User: How can a small helical binder cover a site that mixes oily side chains on helices and strands with polar and charged groups? The target is a CopG family ribbon-helix-helix protein from a Spirochaetaceae bacterium, and the binder has 63 residues.

Target, possibly one domain of the protein: MPVEGTMGSTTRFGVSMDGDLVELLDQFAVAGGHANRSEALRSLVRNELTSDTSVGDGDDVVGIVTLIYRTGKRLPSVAVSAYPSLRISANLQLHIERQSCIKLLVVQGTAGDVRGWAARLTSRQGVIGRLTICATGEILRELRR

Starting binder: MSYKEKYFNDDFIKRAAKLLEKAAKELEKVEDKESKEEIEIKIMILTKLLQTAIIVRIKEKNN

Predicted starting complex, target first:
């Protein structure tokens, strides 16, 4: 984890967070029932480190693919039909007035199909992308309706 | 409206998305390894915030 890199017991590097990020983290902590900002951050990091490694390729999952790219760039089409279990549950695109798009794709399917499909999207040059495996049973039930 | 839905609203999503764009642009300009790692942490945090908010919004729409 590159968060601090080195854990010197007597030396501290402050990672400066701007006030807007701190406000969002505080809102996140309150909404999630965390006692404080540090607990919220720890939870986010823990989820990032463990979300993908305990899920077998055959497990049914919900994943979120987040893509950041320049507004004029065309993302390659990755056919959903190549991944038989895959369903796109939500497609949200945020246009930032300046020059970037952020696209969030909520998908469900087997973890193998979700990972495979997401890798085709997130590996493209000029795209900053991330797949997060978010849920198994509970959210899947809610999405079926 | 649930307690989480009050905090994970459109304004939260827009603000998080804007900060994420800014961080992504900063990452392209910075070459120092330590600075890159700090920006990558910001990107991870902001991505998780957006993803959580989107899940809550999808639950709201499906109810």
């Amino acid at each position: 984890m590159p968060v601090e890199g080195t854990m010197g017991s007597t030396t501290r590097f402050g990672v400066s967070m701007d006030g807007d990020l701190v406000e969002l983290l505080d809102q996140f902590a309150v909404a999630g029932g965390h006692a404080n900002r540090s607990e919220a951050l720890r939870s986010l990091v823990r989820n990032e480190l463990t979300s993908d490694t305990s899920v077998g390729d055959g497990d049914d999952v919900v994943g979120i693919v987040t893509l950041i790219y320049r507004t004029g760039k065309r993302l390659p089409s990755v056919a959903v039909s190549a991944y038989p279990s895959l369903r796109i549950s939500a497609n949200l695109q945020l246009h930032i007035e300046r020059q970037s798009c952020i696209k969030l794709l909520v998908v469900q399917g087997t973890a193998g199909d979700v990972r495979g499909w997401a890798a085709r999207l997130t590996s493209r040059q000029g795209v900053i992308g991330r797949l997060t495996i978010c849920a198994t049973g509970e959210i899947l039930r809610e999405l079926r309706r | 409206m649930s307690y989480k839905e009050k905090y994970f609203n459109d304004d939260f999503i827009k603000r998080a998305a804007k900060l994420l764009e800014k961080a992504a642009k900063e990452l392209e300009k910075v070459e120092d390894k330590e600075s890159k790692e700090e920006i990558e942490i910001k990107i991870m945090i902001l991505t998780k915030l957006l993803q959580t908010a989107i899940i809550v919004r999808i639950k709201e729409k499906n109810n």

Model: It has to bury the nonpolar surface while leaving polar groups with water or a partner. It approaches with two helices and an N-terminal loop. None of these binders has been made or assayed, so every structure and outcome is a prediction.

User: What does A24V+Q51D do to the binder?

Model: The pair is predicted to be harmless, with no real gain. V24 sits more fully against target I68 and I128, while the shorter D51 keeps a hydrogen bond to target T132 but loses those to T66 and the I64 backbone. The effects may cancel, and the starting design stays.

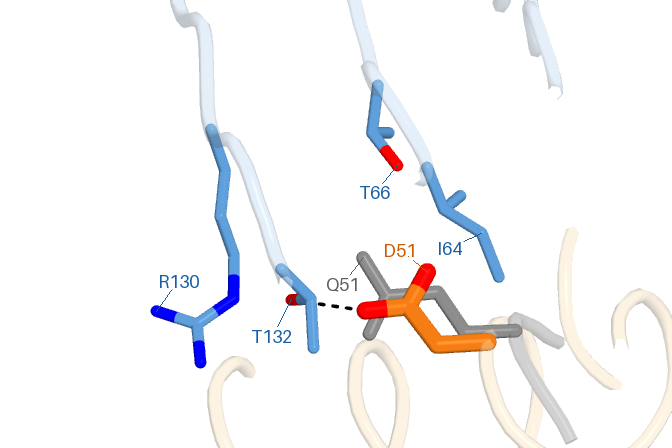
Q51D beside target I64, T66, R130 and T132, with the old side chain gray, the new one orange and target residues blue. In every panel, a dashed line is a polar contact in that particular model; only those that persist from model to model count as bonds in the text.

User: What about L19K, in the first helix?

Model: It is computed to be neutral and is not kept. Lysine retains leucine's contacts with target D20 and L21 and adds a salt bridge to D18. Its carbon chain probably stands in for leucine, while a bridge near solvent may be worth little.

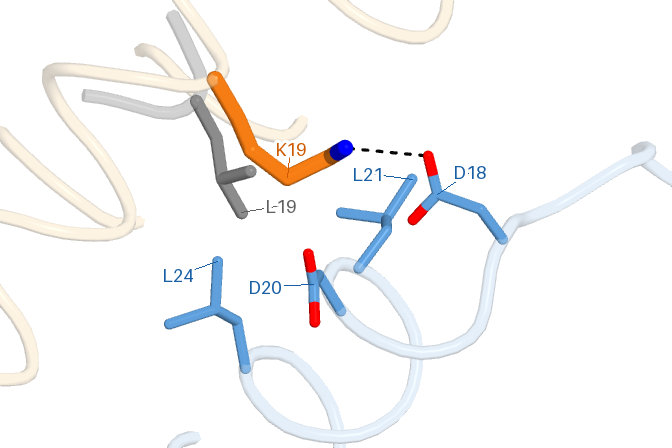
L19K with target D18, D20, L21 and L24.

User: And R15Y?

Model: This mutant is inferior by the score and is dropped. Binder R15 forms a salt bridge with target E23, hydrogen-bonds to Q27 and lies against L24. Tyrosine cannot supply that charge pairing, though the mutant's placement is too uncertain to describe its contacts.

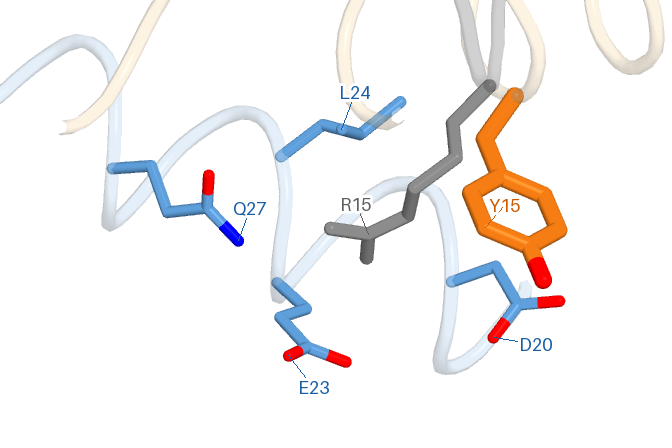
R15Y with target D20, E23, L24 and Q27.

User: How does L49F+I55L in the second helix fare?

Model: It is predicted to boost binding and becomes the best design so far. F49 keeps leucine's contacts with target L24 and F28 and also reaches L25, while L55 holds target I64 but loses C134. The larger ring plausibly fills a hydrophobic hollow, but the two changes share the credit.

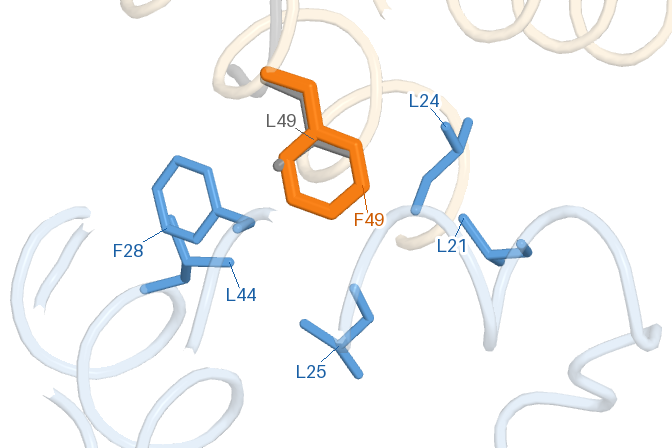
L49F among target L21, L24, L25, F28 and L44.

User: What happens on adding A24I+I45E?

Model: The result is computed to be strongly unfavorable, so neither is kept. Binder A24 touches target I68 and binder I45 touches target L41, but the mutant has no reliable placement. Glutamate could bury a charge against leucine, or isoleucine could crowd position 24.

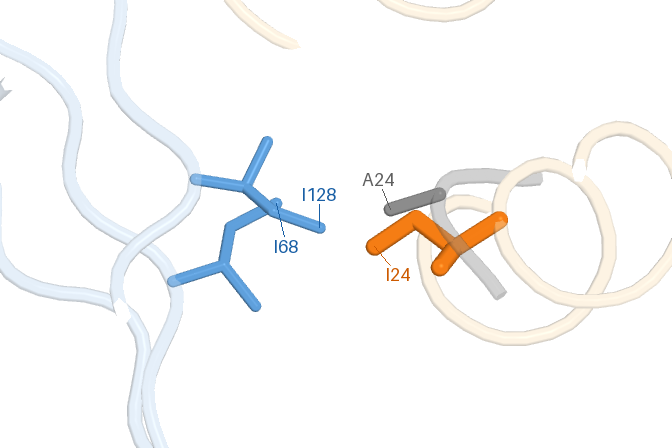
A24I near target I68 and I128, with the mutant laid onto the earlier design's pose.

User: What does E21V do?

Model: This change is predicted to be helpful and joins the best design so far. Valine gives up glutamate's hydrogen bond to target S100, stays against I96 and S100, and adds I102. A compact nonpolar group apparently suits these isoleucines better than a carboxylate, which is costly to pull from water.

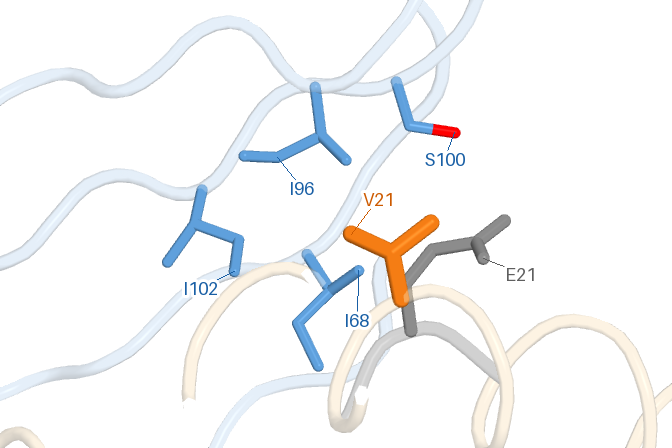
E21V with target I68, I96, S100 and I102.

User: And D11E+F12N+V21I?

Model: Together they are predicted to diminish binding sharply and are discarded. Binder D11 has no lasting target contact, F12 covers target L24 and Q27, and V21 lies against target I96, S100 and I102. The mutant's arrangement is uncertain, and this result cannot separate losing the ring from enlarging position 21.

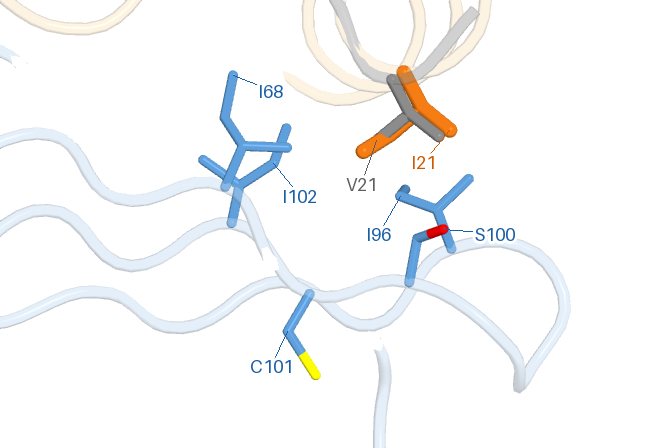
V21I with target I68, I96, S100, C101 and I102.

User: What about F49N?

Model: It is far inferior by the score, so F49 stays. Asparagine touches target F28 but loses L24 and L25. Considering leucine, phenylalanine and asparagine together, this position seems to need nonpolar bulk.

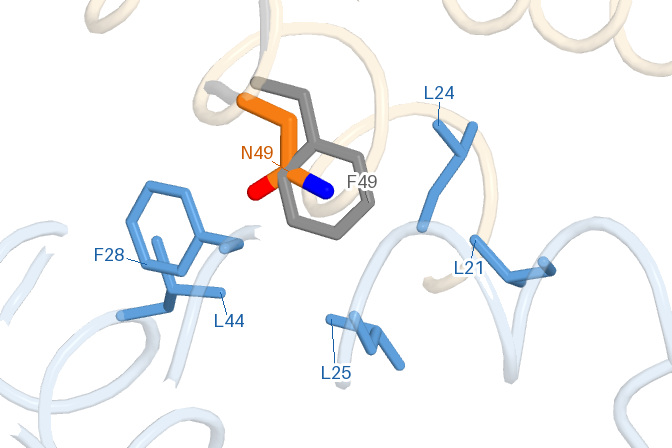
F49N among target L21, L24, L25, F28 and L44.

User: How does R15Y+L50Q come out?

Model: The pair is predicted to be very harmful and is dropped. Y15 stays against target L24 and hydrogen-bonds to D20, but loses arginine's links to E23 and Q27. Q50 brings a polar amide against target L104, which leucine only grazes. R15Y is unfavorable alone, and Q50 may add to the cost.

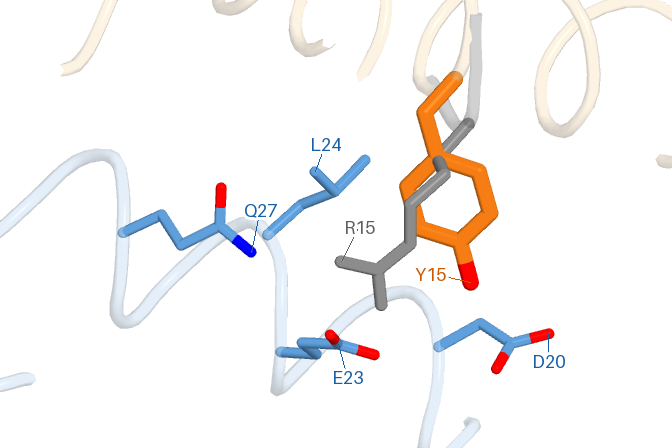
R15Y beside target D20, E23, L24 and Q27.

User: And Y3I+L19W?

Model: This mutant is computed to be unfavorable and is set aside. In the binder's loop, I3 keeps target V30 but loses A31. W19 touches target D18 and hydrogen-bonds to D20, yet leaves L21. Either lost nonpolar contact could matter.

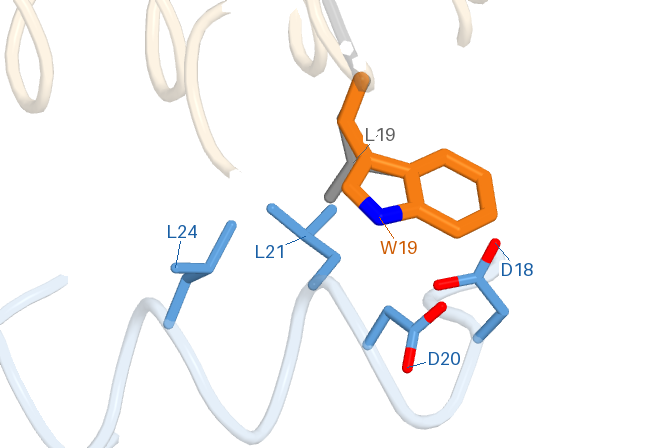
L19W with target D18, D20, L21 and L24.

User: What comes of F8K+I45W?

Model: It is predicted to diminish binding greatly, and neither change is kept. Binder F8 rests on target F28 and A31, and binder I45 on target L41. No dependable complex emerges for the mutant. Lysine brings charge to an oily patch and tryptophan may be too large, but their effects cannot be separated.

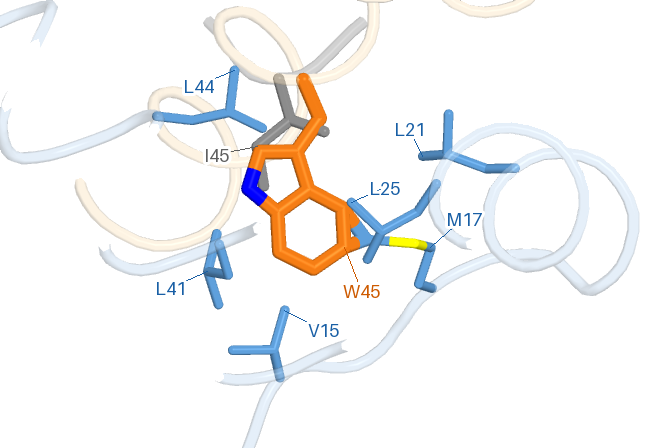
I45W with target V15, M17, L21, L25, L41 and L44.

User: What about M1S+A23Y+K48Q?

Model: The trio is superior by the score, and all three enter the best design so far. Q48 trades lysine's salt bridge with target E48 for hydrogen bonds to N47 and the L44 backbone. Y23 hydrogen-bonds to target D18, where alanine has no steady contact, and position 1 stays unengaged. Binder F49 also gains target L44. The new hydrogen bonds may explain the gain, though no change is isolated.

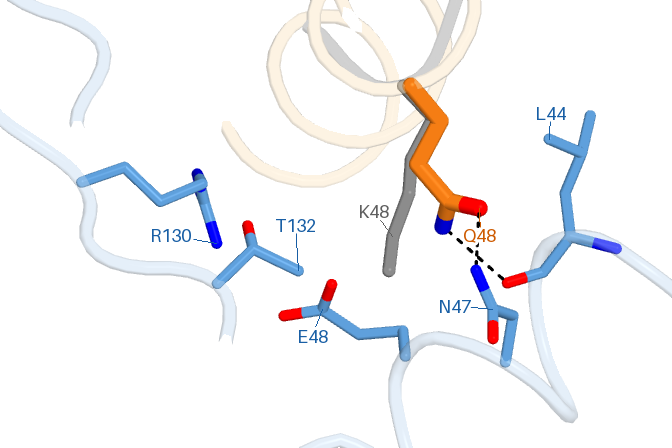
K48Q with target L44, N47, E48, R130 and T132.

User: How does F12N+I58V do?

Model: It is computed to be highly unfavorable and is not adopted. N12 still touches target L24 and hydrogen-bonds to Q27, but offers much less nonpolar surface. V58 only brushes target A90, whereas isoleucine reaches both A90 and V106. Either loss could contribute.

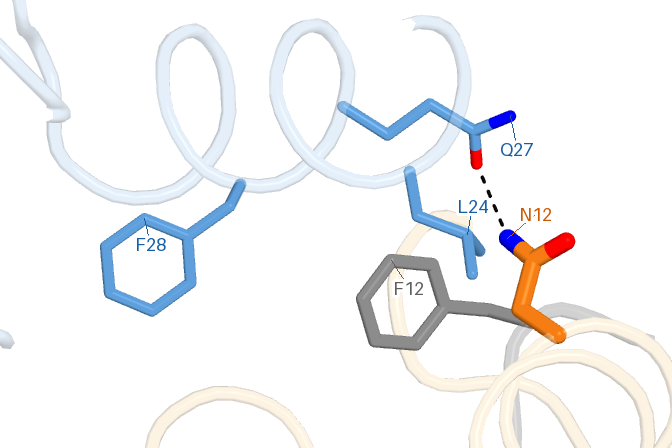
F12N with target L24, Q27 and F28.

User: And F12N alone?

Model: By itself it is predicted to be very harmful, so F12 stays. Despite asparagine's hydrogen bond to target Q27, binder R15 loses target L24, and binder F49 loses target L25 and L44. The ring seems to support a whole hydrophobic cluster. Its removal could account for the other F12N results, leaving the accompanying changes unjudged.

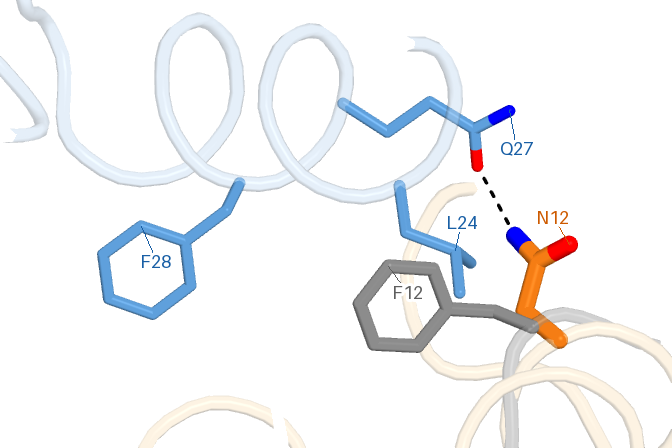
F12N alone beside target L24, Q27 and F28.

User: What does T47S do?

Model: It is predicted to be harmless, though it is not carried forward. Without threonine's methyl group, serine only skims target T66 and R130, suggesting that this contact contributes little.

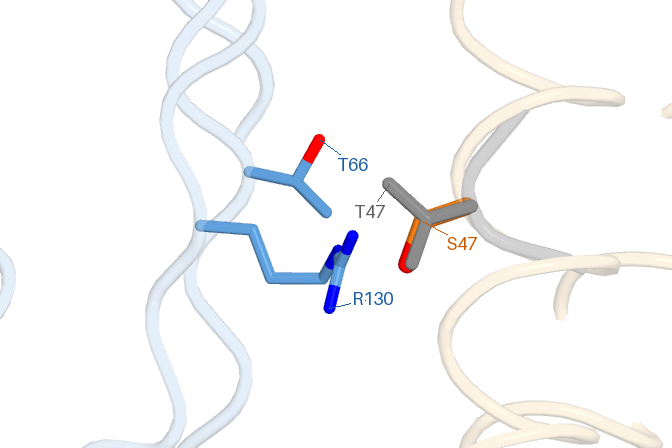
T47S with target T66 and R130.

User: What about F12N+I13M+I54V?

Model: The mutant is far inferior by the score and is dropped. N12 again touches target L24 and bonds to Q27. Binder position 13 shifts its faint contact from target L94 to L92, and position 54 moves from target L92 to L104. Since F12N alone is so costly, this says little about the other two.

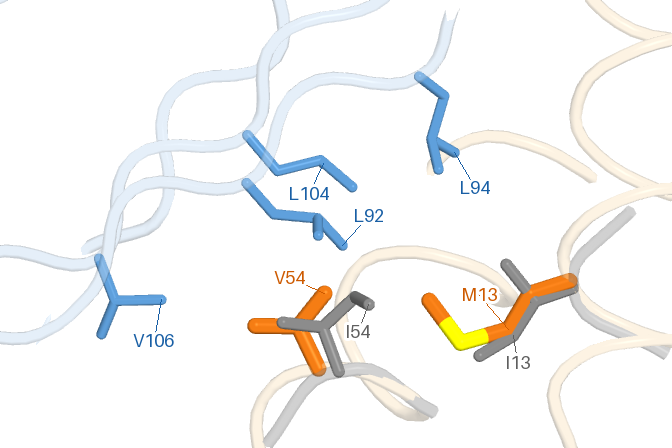
I54V and I13M with target L92, L94, L104 and V106.

User: And A17I+K42H+I54Y?

Model: These are predicted to diminish binding severely, and none is kept. I17 settles against target L94, but Y54 has only a glancing contact with L92. H42 retains target L21 while losing lysine's contact with V15 and its hydrogen bond to the S16 backbone. Binder E38 also loses V15 and S16, so a looser hold on that target loop is one possible cause.

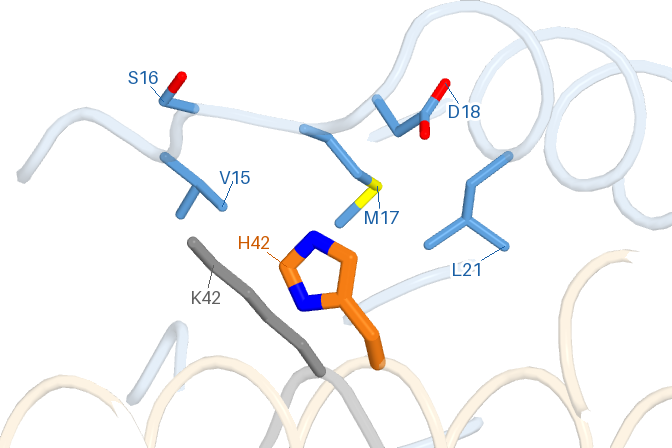
K42H with target V15, S16, M17, D18 and L21.

User: How does E34R+T47V fare?

Model: It is computed to be neutral, so the best design so far stands. Binder position 34 has no steady target contact with either charge. V47 meets target T66 and R130 as the similarly shaped threonine does, suggesting that the hydroxyl is dispensable.

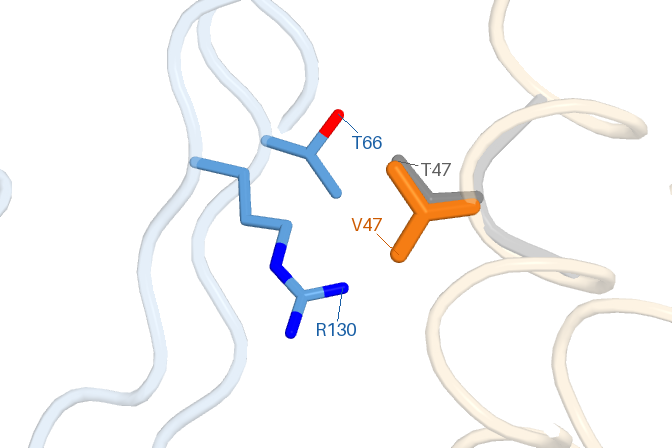
T47V with target T66 and R130.

User: Which design is best overall?

Model: The one carrying M1S+E21V+A23Y+K48Q+L49F+I55L. It is far superior to the start by the score, and its interface is predicted with confidence.

Final binder: SSYKEKYFNDDFIKRAAKLLVKYAKELEKVEDKESKEEIEIKIMILTQFLQTAILVRIKEKNN

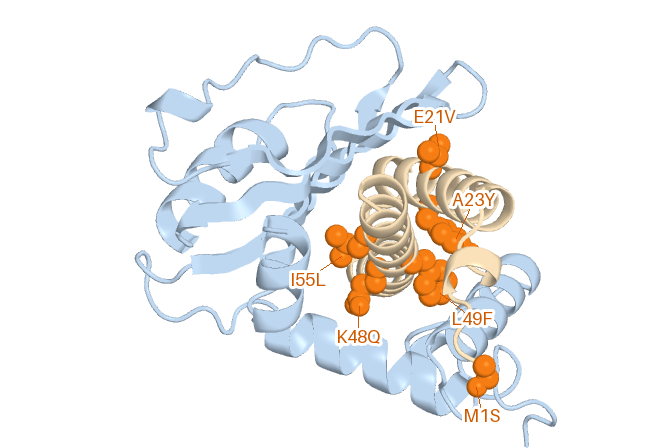
The whole final complex, with the target pale blue, the binder pale orange and side chains that differ from the start as orange spheres.

User: What does this target want from a binder?

Model: The predictions favor large nonpolar side chains around target L24, L25 and F28, with the clearest evidence for binder F12 and F49. Binder F8 and I45 extend that surface, though they are only altered alongside other changes. Against target I96 and I102, binder position 21 does better with valine than glutamate.

Among polar contacts, the predictions favor arginine over tyrosine at binder position 15, facing target E23. The best design also pairs binder K42 with the target S16 backbone, Q48 with target N47 and the L44 backbone, and Y23 with target D18, although their separate contributions are unknown. Binder position 47 accepts serine or valine, and position 19 accepts lysine.

The clearest thing to avoid is a small polar residue at binder position 12 or 49. Charge at 8 or 45 and large rings at 45 or 54 are suspect, on the weaker evidence of combined changes. An added hydrogen bond is not expected to repay lost hydrophobic packing at the heart of this site.